# Tuning a minibinder for an Acinetobacter DUF1311 protein

The target is a DUF1311 domain-containing protein from Acinetobacter, or possibly one domain of it: MKKFLISFLVSCPIIAYADYSTYFNKCSDESTGITSEILDCIGLEIDYQDDRLNKAYKKLQQQLTKSEKLKLRDEQRAWIKTRDRNVNQIYKTQDGTRADINGRSLYLELTMKQANKLERRIK

The starting binder has 77 residues: MLKKLSKKSKKKLKKMLKYVLKELKKGHHIHGTNYYMLFGDDDDDDDDDDYEFIIAIAKRFLKRGDIKELERFIKRL

The predicted pose of the binder on its target:
Amino acid sequence: MKKFLISFLVSCPIIAYADYSTYFNKCSDESTGITSEILDCIGLEIDYQDDRLNKAYKKLQQQLTKSEKLKLRDEQRAWIKTRDRNVNQIYKTQDGTRADINGRSLYLELTMKQANKLERRIK
Amino acid sequence: MLKKLSKKSKKKLKKMLKYVLKELKKGHHIHGTNYYMLFGDDDDDDDDDDYEFIIAIAKRFLKRGDIKELERFIKRL
């Protein structure tokens, strides 16, 4: 019996997996295409994922030695700089409402994925 | 309100808001407040409620993006 392997799915483009809130998924689905509604959905989810990431960071710190806390802090600070640089690159290369949607969407996606990463480290 | 904050918490708030101001003046777009990671000491911090409160203040200024209002607020701290 071998089957196998579901793990091949992990190495392929499985990037579509996301841990967005059920509110965000509903908000996005119910949007009528009006830009302000879309931006509101993204903004509220940014608040949620930002809080989620901060809570995961705090909880993970409680499980770490002093040297591990410093390493985690430095890693997260470097990640923040990289996230914000990538987001700001969108605003440098795009204008108006499209830049705002794409920039906020990238911020949200990167923050949600980082929250997932830290949560997987919590025992 | 602000007068209930400890001197340590007011100092952290000022650091956070100066960071937001610097980024806004550069024209950078800041969409969240991961400031616990940016400005947290490694000390065990008893002011968890204060920390969430000052982060909420920084988030509000970040969303408004009003540089002049933020400058005036920082001076009053």
């Amino acid at each position: 019996m071998k089957k196998f392997l579901i793990s091949f799915l992990v190495s392929c483009p499985i990037i579509a997996y996301a841990d967005y809130s059920t509110y965000f998924n509903k908000c996005s689905d119910e949007s009528t295409g009006i830009t302000s509604e879309i931006l509101d959905c993204i903004g509220l989810e940014i608040d949620y994922q930002d809080d989620r990431l901060n809570k995961a960071y705090k909880k993970l710190q409680q499980q770490l030695t002093k040297s591990e806390k410093l390493k985690l802090r430095d890693e997260q600070r470097a990640w923040i700089k990289t996230r914000d640089r990538n987001v700001n690159q969108i605003y440098k290369t795009q204008d108006g409402t499209r830049a705002d949607i794409n920039g906020r969407s990238l911020y949200l996606e990167l923050t949600m994925k980082q929250a997932n990463k830290l949560e997987r480290r919590i025992k | 309100m602000l007068k209930k904050l400890s001197k340590k918490s007011k100092k952290k708030l000022k650091k956070m808001l100066k960071y937001v101001l610097k980024e806004l003046k550069k024209g950078h777009h800041i969409h969240g407040t991961n400031y616990y990671m940016l400005f947290g000491d490694d000390d065990d911090d008893d002011d968890d409620d204060d920390y969430e409160f000052i982060i909420a203040i920084a988030k509000r200024f970040l969303k408004r993006g009003d540089i002049k209002e933020l400058e005036r607020f920082i001076k009053r701290l």

The site lies on the target's helices. It includes the acidic D47 and D50, nonpolar patches around L53, Y57 and I80 and around Y91 and Y107, and basic residues such as R77, R83 and K92. The binder meets it mainly with a loop at positions 28 to 32, its second helix, and lysines on its third.

All structures and binding outcomes here are computed, and none has been checked by experiment. Each step applies one or two swaps to the best design so far.

## 1. Positions 33 and 34

Given T to R at position 33 and N to Y at position 34, the model expects greatly diminished binding. In the binder's second helix, T33 and N34 both hydrogen-bond to target D50. R33 trades that link for a salt bridge with target D47, while Y34 keeps its bonds to target D50 and R83. The binder's preceding loop also loses contact with target N88, so these larger side chains may crowd the site.

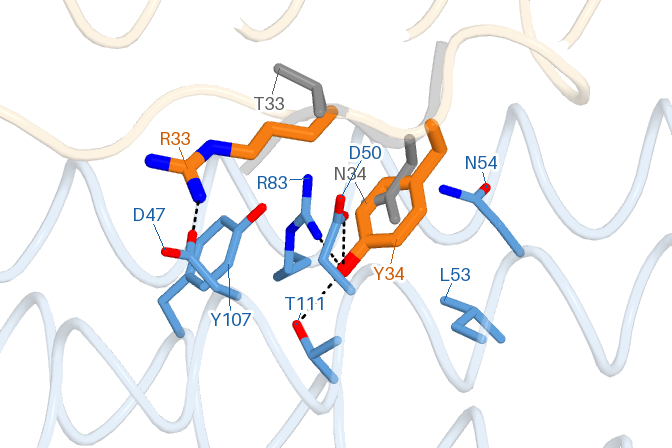
T to R at position 33 and N to Y at position 34 near target D47, D50 and R83, with old side chains gray, new ones orange and target residues blue. In every panel, a dashed line is a polar contact in that particular model; a bond that most other predictions lack is treated as absent in the text.

## 2. Positions 33 and 34

As a result of T to V at position 33 and N to S at position 34, predicted affinity is lost. Valine has threonine's shape without its hydroxyl, and it only grazes target D50 and N54. The shorter S34 still bonds to target R83 but no longer to D50. Losing these hydrogen bonds is a likely cost, though the swaps can't be judged separately.

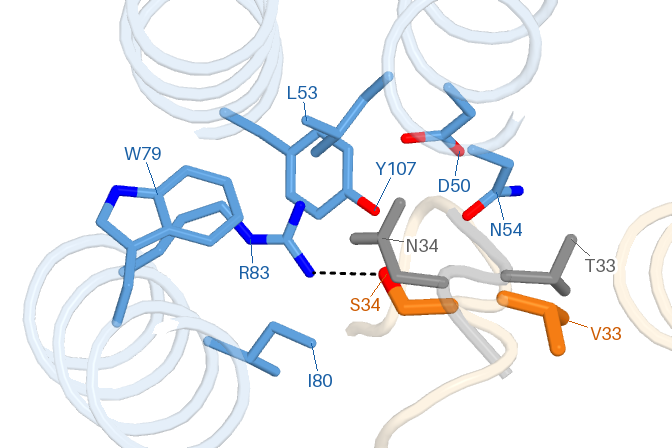
T to V at position 33 and N to S at position 34, with target D50, N54 and R83.

## 3. Positions 19 and 36

The variant with Y to F at position 19 and Y to H at position 36 is predicted to bind less avidly than the best design so far. Position 19, in the first helix, gives up only a faint touch on target D84. In the second helix, Y36 lies against target Y57 and K58, while the smaller histidine reaches only Y57. That reduced coverage may explain the drop.

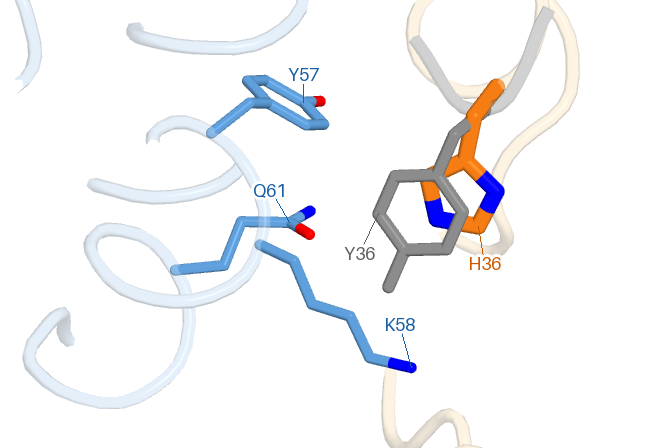
Y to H at position 36, with target Y57 and K58.

## 4. Positions 31 and 32

The variant with H to F at position 31 and G to S at position 32 is expected to bind less strongly. In the loop, F31 keeps histidine's packing against target I46, Y91, R104 and Y107 but cannot hydrogen-bond to Y91. S32 adds bonds to target D50 and Y107, yet binder N34 loses its own bond to D50. The serine may be displacing a useful contact, though either swap could be responsible.

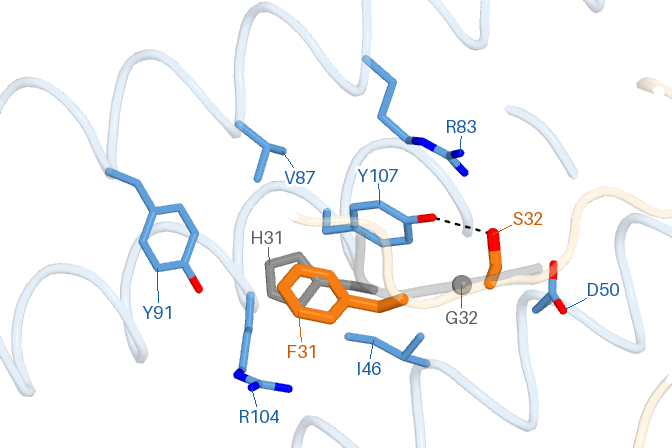
H to F at position 31 and G to S at position 32, with target D50, Y91, R104 and Y107.

## 5. Position 37

Given M to K at position 37, the model expects diminished binding. From the second helix, M37 nestles among target L53, Y57, Q76 and I80, and its backbone bonds to R77. Lysine keeps only the I80 contact. It is similarly long and flexible, but burying a charge is costly, so this largely nonpolar pocket probably suits methionine better.

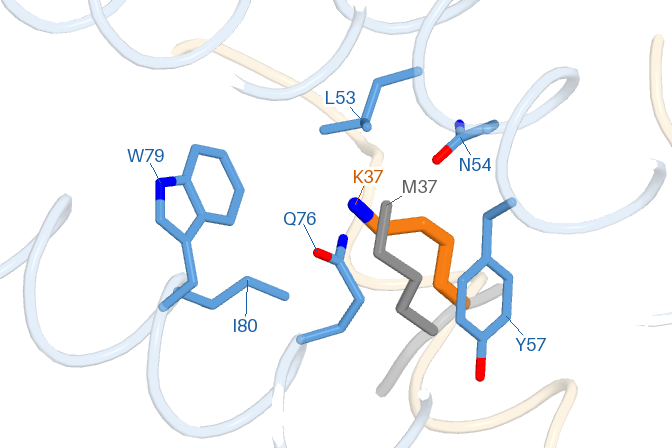
M to K at position 37, with target L53, Y57, Q76 and I80.

## 6. Position 32

As a result of G to I at position 32, much of the predicted affinity is lost. G32 sits just before the second helix, its backbone bonded to target Y107. With isoleucine, the model cannot place the binder reliably, so there are no new contacts to read. Glycine needs little room and allows unusual backbone angles, and either property may matter here.

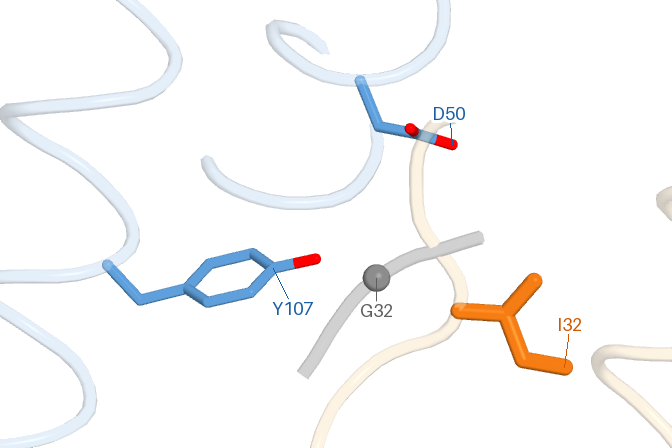
G to I at position 32, with target D50 and Y107.

## 7. Position 31

The variant with H to R at position 31 is predicted to bind less avidly than the best design so far. H31 is tucked among target I46, Y91, R104 and Y107. Arginine leaves that patch and merely brushes target D47, and the binder shifts. A long, positive side chain seems ill suited to a partly nonpolar spot that already holds the target's R104.

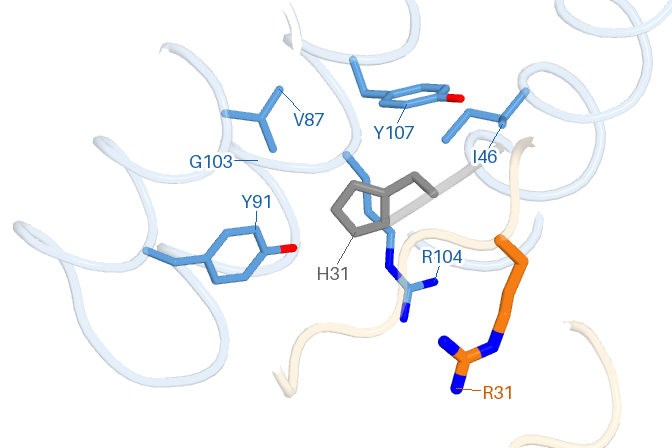
H to R at position 31, with target I46, Y91, R104 and Y107.

## 8. Positions 38 and 64

The variant with L to E at position 38 and R to S at position 64 is expected to bind less strongly. At the end of the second helix, E38 keeps the backbone bond to target R77 but loses leucine's contact with I80, and the binder moves. Position 64, in the third helix, has no stable contact either way, making position 38 the likelier cause.

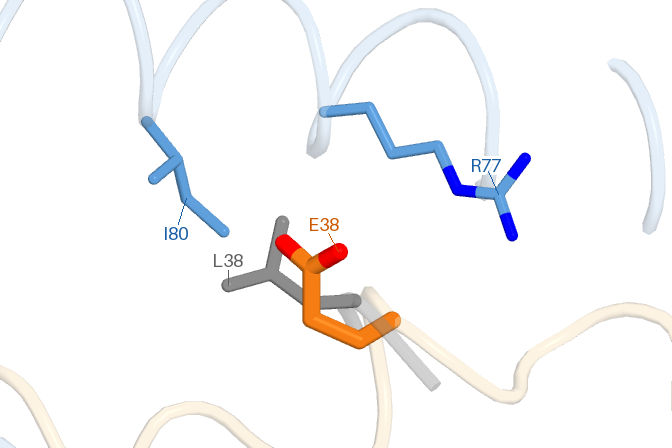
L to E at position 38, with target R77 and I80.

## 9. Position 32

Given G to D at position 32, the model expects sharply diminished binding. Glycine's backbone bond to target Y107 gives way to another uncertain placement. Aspartate would bring negative charge near target D50, but uncharged isoleucine also fares badly, so a need for space or backbone freedom better explains both results.

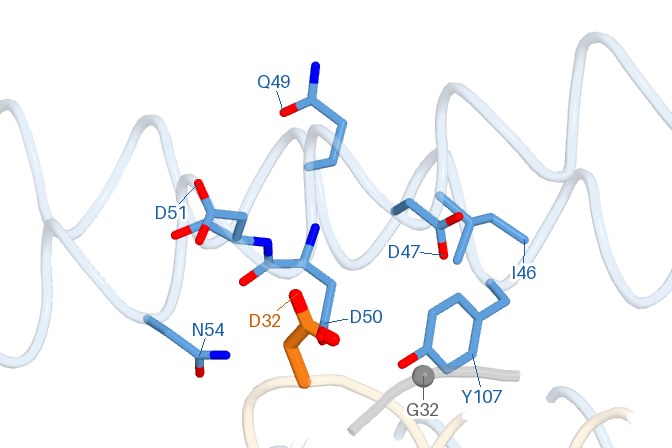
G to D at position 32, laid onto the earlier design's pose, with target D47, D50 and Y107.

## 10. Positions 34 and 37

As a result of N to V at position 34 and M to T at position 37, predicted affinity falls steeply. V34 rests against target L53 and I80 but cannot make asparagine's bonds to D50 and R83. The short T37 keeps target Y57 and Q76 while losing L53 and I80, and the binder shifts. Both residues branch close to the backbone, which may also strain the helix.

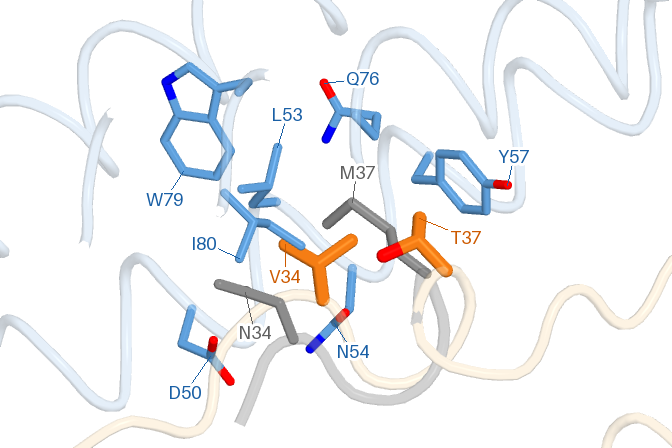
N to V at position 34 and M to T at position 37, with target D50, L53, Y57 and I80.

## 11. Positions 28 and 38

The variant with H to F at position 28 and L to F at position 38 is predicted to bind less avidly than the best design so far. F28 still meets target N88. F38 still meets target I80 but loses the backbone bond to R77, and binder H31 slips off target Y91 and Y107. The bulkier rings may unsettle the fit, though neither is tested alone.

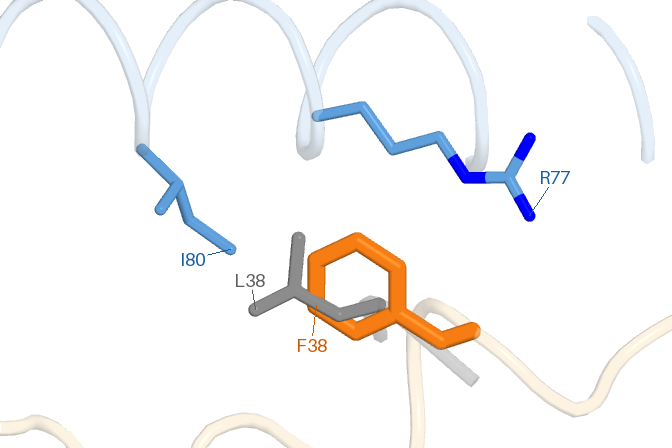
L to F at position 38, with target R77 and I80.

## 12. Position 38

The variant with only L to E at position 38 is expected to bind less strongly. As in step 8, the contact with target I80 goes, the binder shifts, and its H31 leaves target Y91 and Y107. This swap is therefore enough to cause a drop. Glutamate forms no salt bridge with nearby target R77 to offset the lost nonpolar packing.

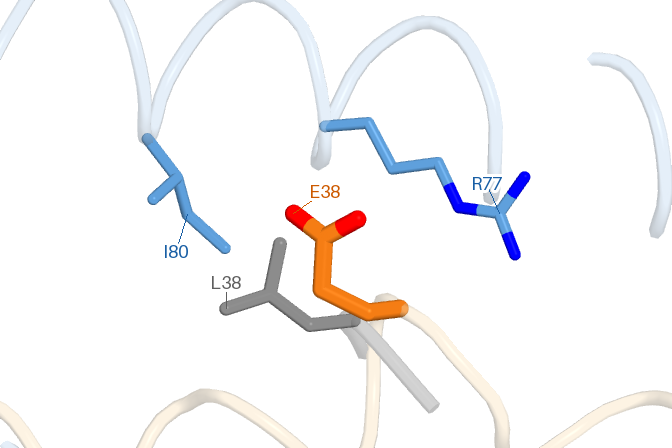
L to E at position 38 on its own, with target R77 and I80.

## 13. Position 59

Given K to R at position 59, the model expects improved binding. From the third helix, K59 forms a salt bridge with target D47. Arginine pairs with both D47 and D50, and also bonds to the D47 backbone. Its broad charged tip offers more hydrogen-bond donors, which plausibly suits this acidic cluster. R59 is carried forward in the new best design so far.

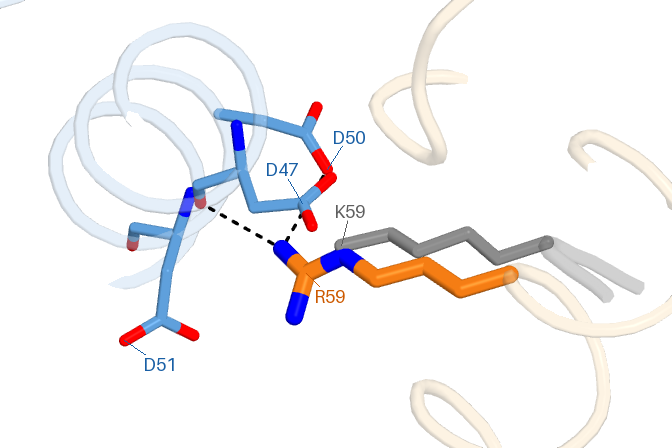
K to R at position 59, with target D47, D50 and D51.

## 14. Positions 40 and 59

As a result of G to V at position 40 and R to N at position 59, predicted affinity falls steeply. V40, in the loop after the second helix, gains only a glancing touch on target Q61. Short, neutral N59 loses the salt bridges to target D47 and D50, and binder T33 loses a bond to D50. The missing charge is a plausible cause, but a stiffer loop could contribute.

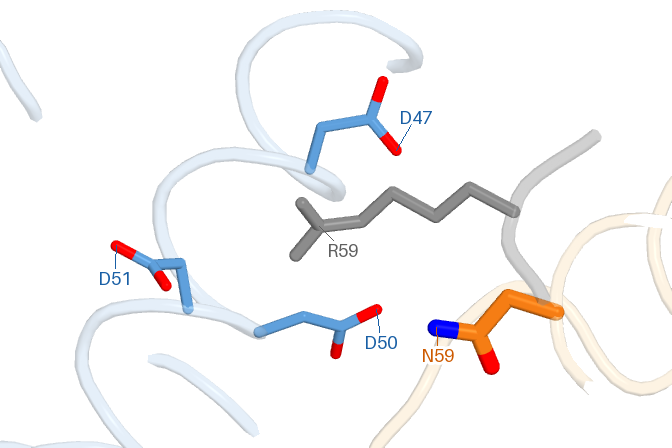
R to N at position 59, with target D47, D50 and D51.

## 15. Positions 28 and 31

The variant with H to E at position 28 and H to L at position 31 is predicted to bind more avidly than the best design so far. E28 stays against target N88 and adds a salt bridge with K92. L31 gives up target I46 and the bond to Y91 but still lies against R104 and Y107, so that bond appears dispensable. The new charge pair may drive the gain, though the swaps aren't separated. Both are carried forward alongside R59.

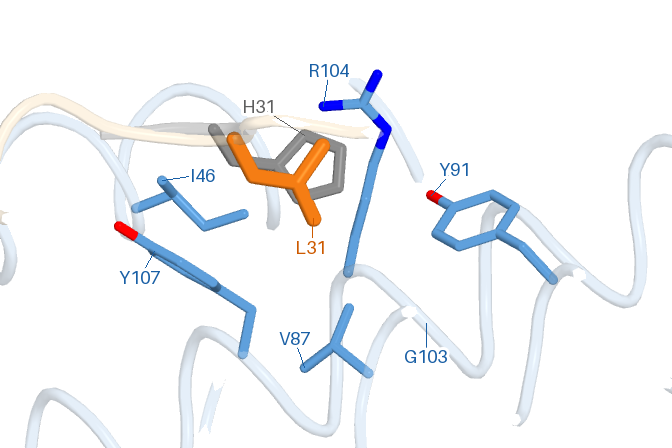
H to L at position 31, with target Y91, R104 and Y107.

## 16. Positions 28 and 41

The variant with E to I at position 28 and D to I at position 41 is expected to bind far less strongly. I28 loses both target N88 and the K92 salt bridge. Loop position 41 exchanges a faint contact with target R73 for one with Q61. The binder shifts, and its N34 comes away from target D50. This fits a useful role for E28 without isolating it.

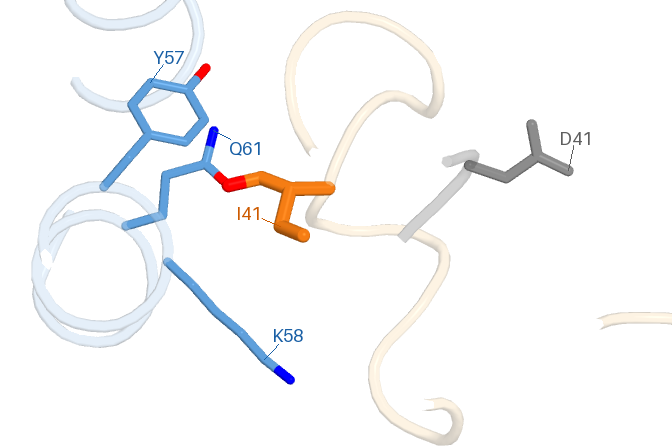
D to I at position 41, with the old binder laid onto the new pose near target Y57, K58 and Q61.

## 17. Position 39

Given F to K at position 39, the model expects diminished binding. Both residues only skim target R77 from the loop, so local contacts don't explain the result. Elsewhere, binder E28 loses target K92 and binder N34 loses its bond to target N54, suggesting an indirect effect on the fit.

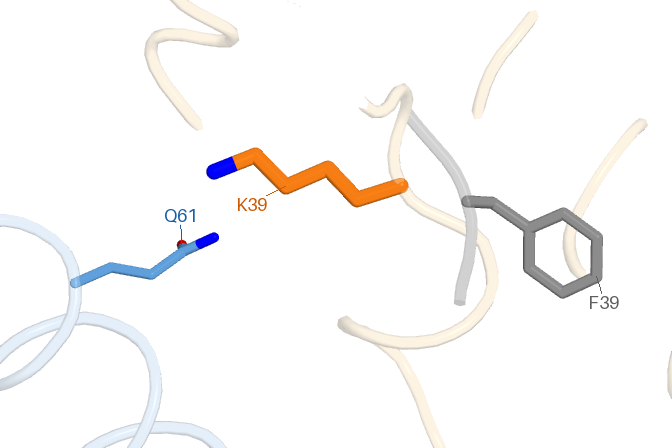
F to K at position 39, with the old binder laid onto the new pose near target Q61.

## The final design

The best design overall comes from step 15: MLKKLSKKSKKKLKKMLKYVLKELKKGEHILGTNYYMLFGDDDDDDDDDDYEFIIAIARRFLKRGDIKELERFIKRL

It carries H to E at position 28, H to L at position 31 and K to R at position 59. It is predicted to bind far better than the start, and the model is confident in its interface.

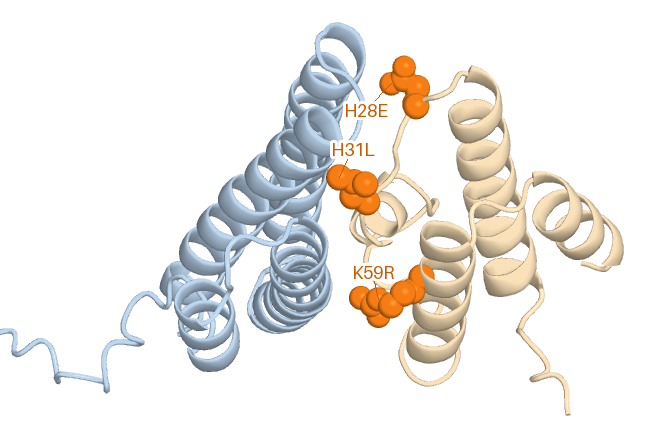
The final complex, with the target pale blue, the binder pale orange and the side chains that differ from the start as orange spheres.

## What this target wants

The predictions favor a compact polar core around target D50, with binder G32 leading into the hydrogen-bonding T33 and N34. Beside it they favor nonpolar side chains: M37 in the pocket formed by target L53, Y57 and I80, and L38 against I80. On the flanks they favor complementary charges, with binder R59 facing target D50 and, on paired-swap evidence, binder E28 facing target K92 together with L31 against R104 and Y107. Binder Y36 and F39 also look worth keeping, for less certain reasons.

The predictions argue against replacing the binder's G32, putting positive charge at positions 31 or 37, or putting negative charge at 38. They also disfavor combinations that strip away the hydrogen bonds at 33 and 34 or the charges at 28 and 59.